Substitutions in a minibinder against a Streptomyces EF hand protein

The target is an EF hand protein from Streptomyces, or one domain of it.

Target sequence: MRHPLSVTAARSLLAAVLTASAAAAAVTPAAAEVLVDDFDVTRTDTFTVPLEGCLPADLLGTATVTEHSIGRVVQTPGAVVVKGVDLFDFRMTFPDGRYVDSGVDQERFTAVFTEPRRIAVASIDSRDERTLHAPDGTPIGTLSIRETYDVVYRDTNGNGEPDPGEITTERHRFRLTCG

Starting binder: MARRIRRRRKRGFFKFLKALRQAFQELKNNPSKTGKTPSQAVEDIFDDNFDLLISIFFGFFDD

Modelled complex:
């Protein structure tokens, strides 16, 4: 009794488990239709770049920039929504000893991409505030940028880029102030 | 100068939106091959486009 029943039961149970596993997989896929993920990433790198605006652009500065990106992605079968903020912190130095400290340098963004209609909605709100210093630390200039950009477009060819003929709504507000 | 900076920043935003769209399309089309979550795809976008983001803020990259 012990050997024949045990062997038969074990083989039947293994077959039933494999069959049940396939059936269970077929029953559960609906739960994967909405994904919510957070992101929190920091990068640091060094660049040799001009500083455009009302600050001198005829010299190249060396800047070590730390970017901190924080936000959330929501993915459904019909849409992806990303919302976040980029925070930038840096100090740029010039060969003559002048330097720029970042003040407020941030970008808030939202992007929505829909399927199957391929409509994109994006909103960007940026604020930059920077101070140029003489080598002795005396402030000698300021730059402030306030910017919003809002766009609605249809990505008909699937390349992801808003082409001029595909933009249905566009508003760009930009203010540069020099002190 | 302000008009030049304004135009450059808008072009940078367009390229950033393109990168986001392409990354999410790849996740949708090849979910098992990428092995990435949506948030990891966004992190990779920021990593891969750090120079572009710097260009938006400093305005130095080629048009």
């Amino acid at each position: 009794m012990r050997h024949p029943l045990s062997v038969t039961a074990a083989r039947s149970l293994l077959a039933a488990v494999l069959t049940a596993s396939a059936a269970a997989a077929a029953v559960t896929p609906a739960a994967a239709e909405v994904l919510v993920d957070d992101f929190d990433v920091t990068r640091t790198d060094t660049f040799t770049v001009p500083l455009e605006g009302c600050l001198p652009a005829d010299l190249l500065g060396t800047a070590t920039v730390t970017e901190h990106s924080i936000g959330r992605v929501v993915q459904t079968p019909g849409a992806v929504v990303v919302k976040g903020v980029d925070l930038f912190d840096f100090r740029m130095t010039f060969p003559d000893g002048r330097y720029v400290d970042s003040g407020v340098d941030q970008e808030r963004f939202t992007a929505v991409f829909t399927e199957p209609r391929r409509i994109a909605v994006a909103s960007i709100d940026s604020r930059d505030e920077r101070t140029l210093h003489a080598p002795d630390g005396t402030p000698i200039g300021t730059l402030s940028i306030r910017e919003t950009y809002d766009v609605v477009y249809r990505d008909t060819n699937g390349n992801g880029e808003p082409d001029p003929g595909e933009i249905t709504t566009e508003r760009h507000r930009f203010r540069l102030t020099c002190g | 100068m302000a008009r030049r900076i304004r135009r450059r920043r808008k072009r940078g935003f367009f390229k950033f939106l393109k990168a986001l769209r392409q990354a999410f399309q790849e996740l949708k089309n090849n979910p098992s091959k990428t092995g990435k979550t949506p948030s990891q795809a966004v992190e990779d976008i920021f990593d891969d486009n750090f120079d572009l983001l710097i260009s938006i803020f400093f305005g130095f990259f080629d048009d």

All structures and binding changes described here are computed predictions, not laboratory measurements.

The first mutant has tyrosine in place of Met1, which touches target Gly53, and glutamine in place of Arg9, which pairs with target Asp128 and Glu147. This is likely a setback for predicted binding, so the starting design remains the incumbent. Tyr1 finds no steady partner, and Gln9 only grazes target Glu147. The lost salt bridges may matter, but neither substitution is tested alone.

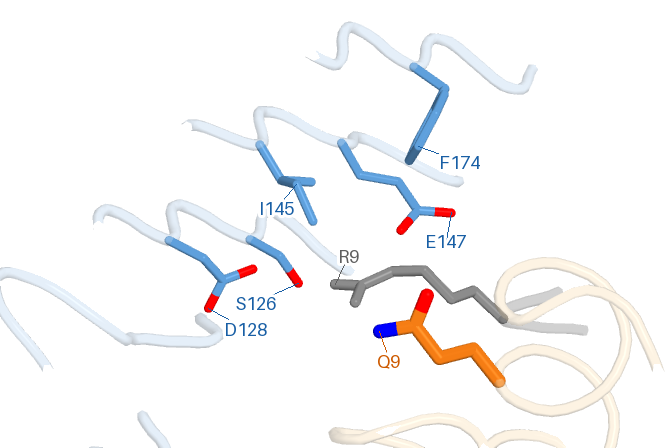
Glutamine (orange) in place of Arg9 (gray), with target Asp128, Glu147 and Phe174 (blue). Here and below, any dashes link polar atoms that lie close in one sampled model; the description keeps to bonds found in a majority of the models.

Next come arginine in place of Ala2, beside target Leu176, and leucine in place of Thr37, which hydrogen-bonds to target Asp37. This binder is predicted to engage the target about as tightly as the incumbent, which stays. Arg2 bonds to the target's Leu176 backbone while Leu37 loses threonine's bond, possibly an even trade.

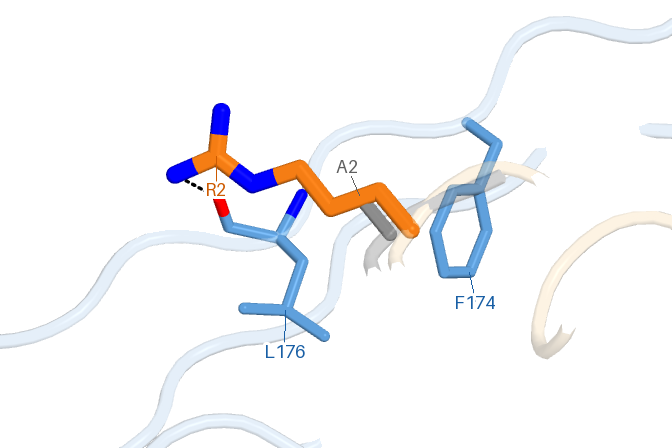
Arginine in place of Ala2, with target Phe174 and Leu176.

The third mutant has arginine in place of Lys28, which brushes target Pro77 and Glu115, and glycine in place of Ser39, which rests on target Asp37 and Phe39. It yields a predicted affinity gain and becomes the incumbent. Arg28 hydrogen-bonds to the target backbone at Thr76 and Pro77, and the Gly39 backbone to target Asp37. Arginine's extra donors or a closer approach of the second helix could be responsible.

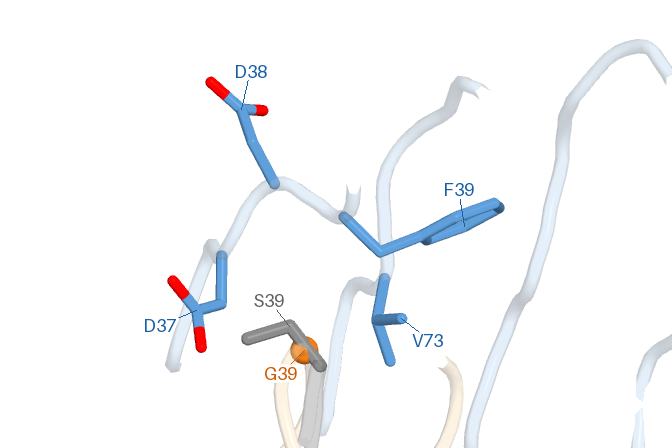
Glycine in place of Ser39, with target Asp37 and Phe39.

Glycine in place of Phe14, which contacts target Tyr149, Tyr153 and Pro162 among others, accompanies serine in place of Asp47, beside target Arg43. The change is probably neutral for modelled binding and is not kept. Ser47 preserves its contacts, but Gly14 loses most of the ring's packing, leaving the tolerance unexplained.

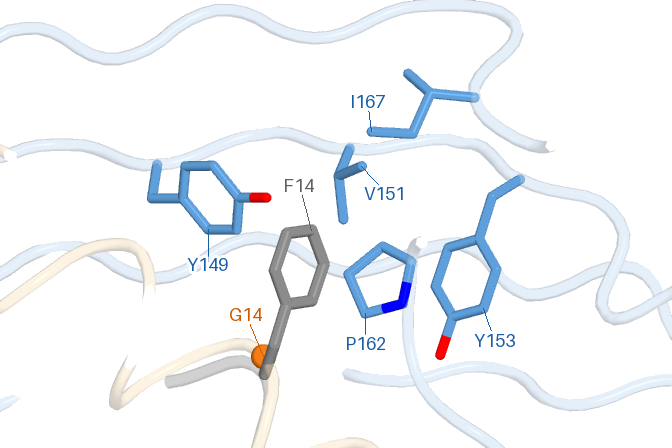
Glycine in place of Phe14, with target Tyr149, Tyr153 and Pro162.

The fifth mutant has glutamate in place of Arg21, which pairs with target Glu115 and Asp155 near target Arg118, and alanine in place of Leu53, which grazes target Glu67. Its affinity is estimated to be higher than the incumbent's, and it takes over. Glu21 hydrogen-bonds to target Tyr153, though it lies near the like-charged target Asp155. That bond or reduced repulsion from target Arg118 may help, as may the smaller Ala53.

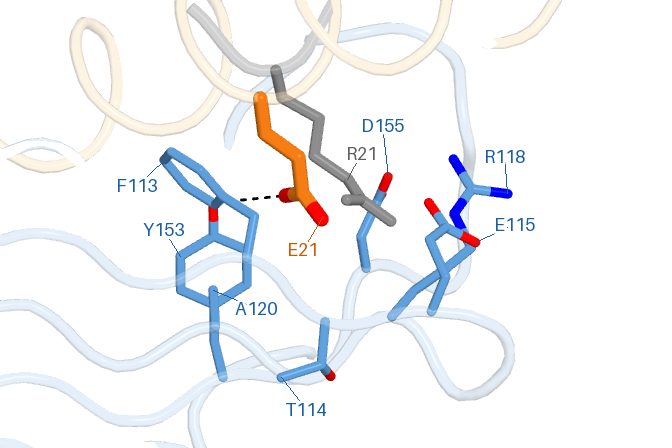
Glutamate in place of Arg21, with target Arg118, Tyr153 and Asp155.

Methionine in place of Arg9, still paired with target Asp128 and Glu147, comes with tyrosine in place of Phe46, which touches target Ser69, Asp86 and Phe109. By prediction this is likely a wash, and the incumbent stands. Met9 meets target Tyr149, and Tyr46 hydrogen-bonds to target Asp86. Either these contacts compensate or the salt bridges contribute little.

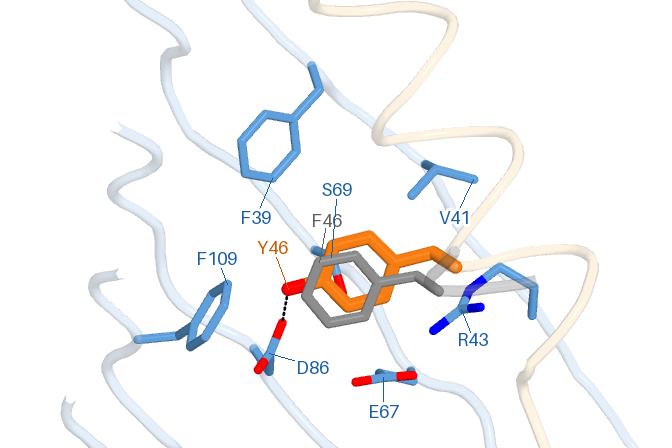
Tyrosine in place of Phe46, with target Ser69, Asp86 and Phe109.

Another mutant has lysine in place of Arg8, paired with target Glu52, and isoleucine in place of Phe58, nestled among target Val49, Leu51, Val65, Phe90 and Met92. It is expected to engage the target about as tightly as the incumbent, which remains. Lys8 keeps the salt bridge and Ile58 still reaches target Val65 and Phe90, so similar chemistry apparently suffices.

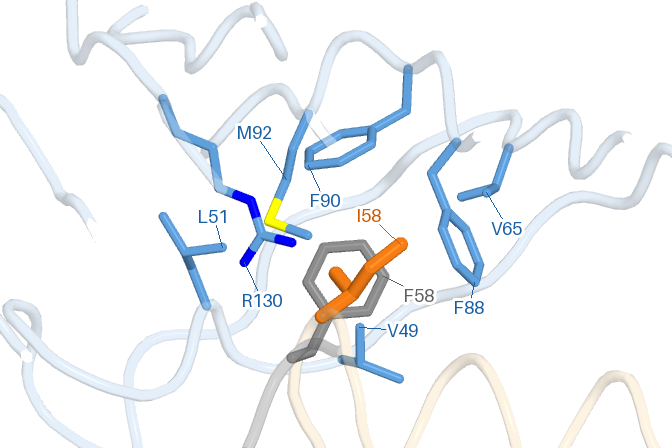
Isoleucine in place of Phe58, with target Val65, Phe90 and Met92.

The eighth mutant has glutamate in place of Val42, which lies against target Phe39 and Val73, and alanine in place of Phe50, which covers target Arg43, Thr44, Asp45, Phe47 and Glu67. It yields a large predicted affinity loss and is discarded. The binder can no longer be placed reliably, so its contacts are unknown. A charge on a hydrophobic patch, the missing ring, or both could unseat the second helix.

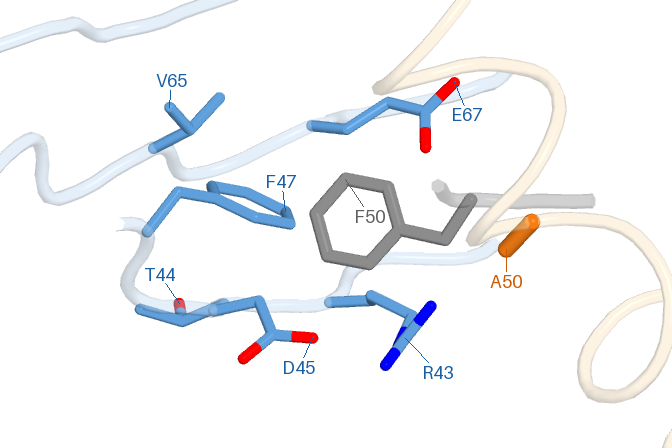
Alanine in place of Phe50, with target Arg43, Phe47 and Glu67.

Methionine then goes in place of both Phe14, which touches target Tyr153 and Pro162, and Leu17, which touches target Ala122. This is probably neutral for computed binding and is not retained. Met14 keeps both those partners, and Met17 adds target Ala111, Phe113 and Tyr153, suggesting that this surface accommodates different hydrophobic shapes.

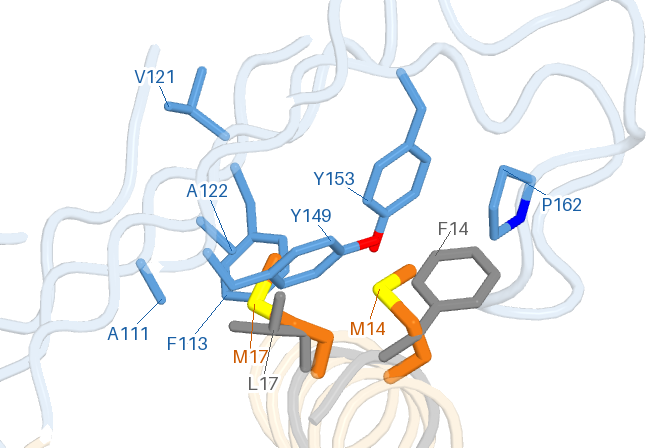
Methionine in place of Phe14 and Leu17, with target Phe113, Ala122 and Tyr153.

The tenth mutant has methionine in place of Arg4, which skims target Glu52, and glutamine in place of Glu21, bonded to target Tyr153. Its affinity is estimated to be close to that of the incumbent, which stays. Met4 makes no stable contact, while Gln21 keeps the bond and adds one to the target's Arg118 backbone. Binder position 21 therefore seems not to need a negative charge.

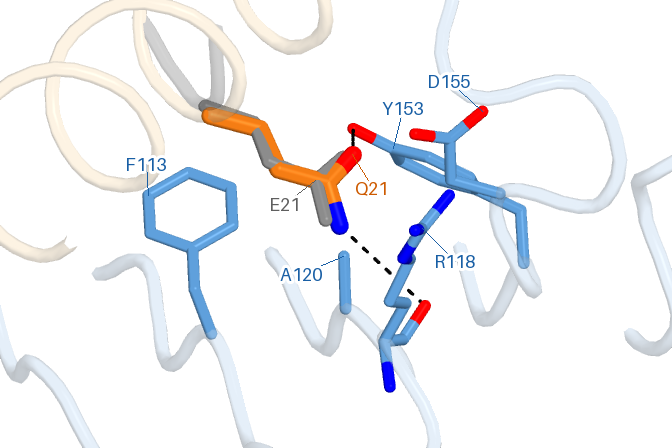
Glutamine in place of Glu21, with target Arg118 and Tyr153.

Histidine in place of Arg4 and lysine in place of Gly59 alter two residues that scarcely reach target Glu52. The pair is likely a wash for predicted binding and is dropped. Neither new residue has a lasting partner, consistent with both sites being peripheral.

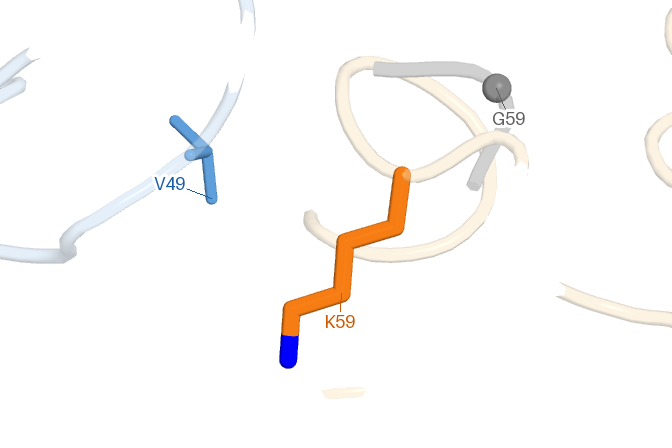
Lysine in place of Gly59, with target Val49 and the old binder overlaid on the new pose.

Next are phenylalanine in place of Lys18, which pairs with target Asp155 and Glu166, and lysine in place of Ile54, which contacts target Phe47 and Val65. This binder is modelled to engage the target about as tightly as the incumbent and is set aside. Phe18 keeps its packing without the salt bridges, while Lys54 forms one with target Asp45, perhaps offsetting the loss.

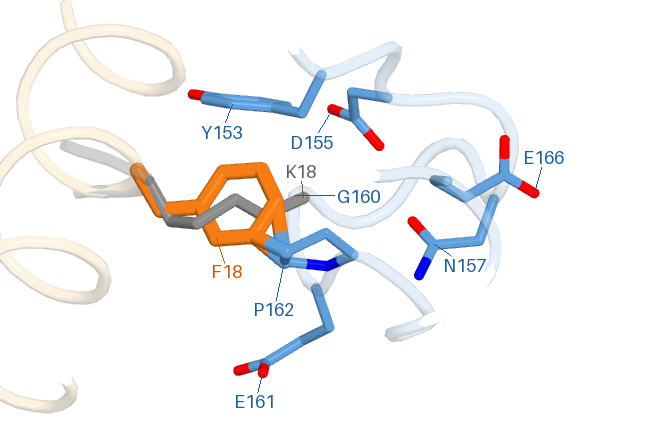
Phenylalanine in place of Lys18, with target Tyr153, Asp155 and Glu166.

The thirteenth mutant has tyrosine in place of Phe13, which sits on target Ile124, Glu147 and Tyr149, and glutamine in place of Phe57, which touches target Phe88, Asp128 and Arg130. It yields a predicted affinity gain and becomes the incumbent. Tyr13 adds a hydrogen bond to target Glu147, and Gln57 adds bonds to target Glu107 and Arg130. Both plausibly satisfy charged neighbours while retaining packing, though their contributions cannot be separated.

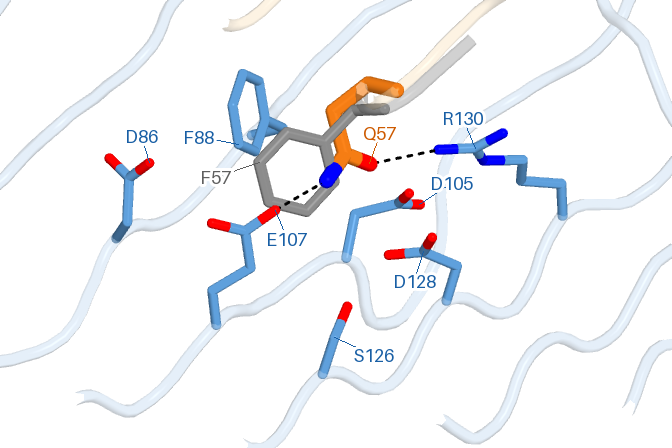
Glutamine in place of Phe57, with target Phe88, Glu107 and Arg130.

Arginine then goes in place of both Gln25, which touches target Arg118 and Asp155, and Asp47, paired with target Arg43. This is probably neutral for predicted binding and is not adopted. Arg25 forms salt bridges with target Glu115 and Asp155, but repulsion from target Arg118 and the bridge lost at binder position 47 may cancel the benefit.

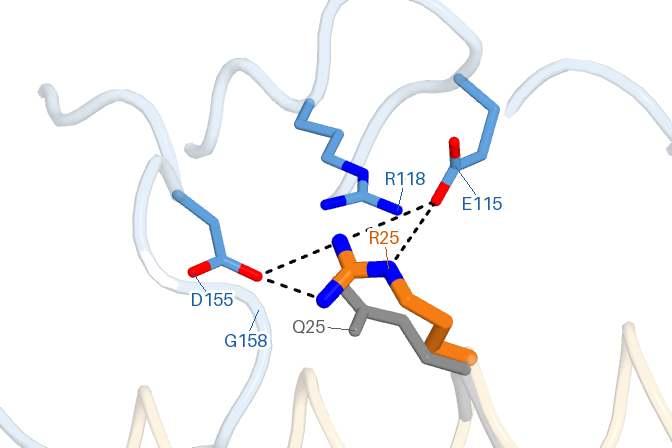
Arginine in place of Gln25, with target Glu115, Arg118 and Asp155.

Arginine in place of Gln25 recurs with leucine in place of Phe14, which contacts target Tyr153, Pro162, Asp163 and Ile167. Affinity is estimated to be close to that of the incumbent, which stands. Leu14 shifts toward target Tyr149 and Val151, and Arg25 repeats its mix of attraction and repulsion, apparently to little net effect.

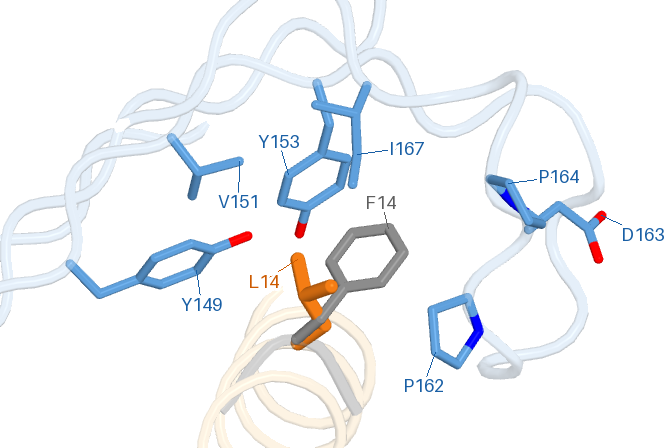
Leucine in place of Phe14, with target Tyr149, Val151 and Pro162.

The best design is thus the thirteenth mutant, which carries Tyr13, Glu21, Arg28, Gly39, Ala53 and Gln57. It is predicted to bind far better than the starting design, with a confidently modelled interface.

Final binder: MARRIRRRRKRGYFKFLKALEQAFQELRNNPSKTGKTPGQAVEDIFDDNFDLAISIQFGFFDD

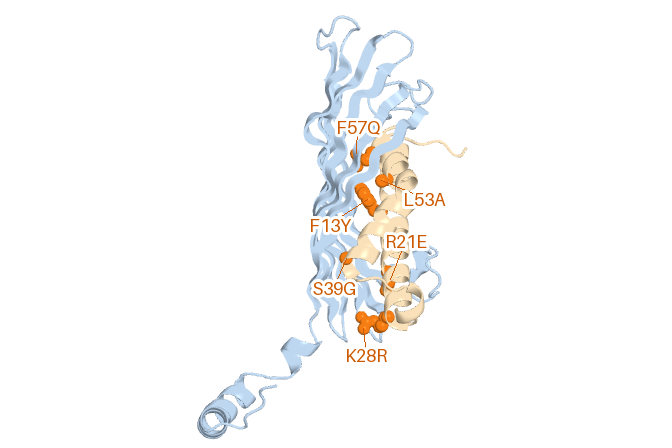
The final complex, with the target pale blue, the binder pale orange and the substituted side chains as orange spheres.

The predictions favor hydrophobic side chains against the target's strands, at binder positions 17, 20 and 24 in the first helix and 42, 46, 50 and 58 in the second, although 20 and 24 are untested. Around these they favor three pairs: arginine at 28 for the target backbone with glycine at 39; glutamate or glutamine at 21 for target Tyr153 with alanine at 53; and tyrosine at 13 with glutamine at 57 for hydrogen bonds to charged target residues. Binder positions 4, 14 and 47 appear permissive. The predictions disfavor tyrosine at 1 together with glutamine at 9 and, most strongly, a negative charge at 42 combined with loss of the ring at 50.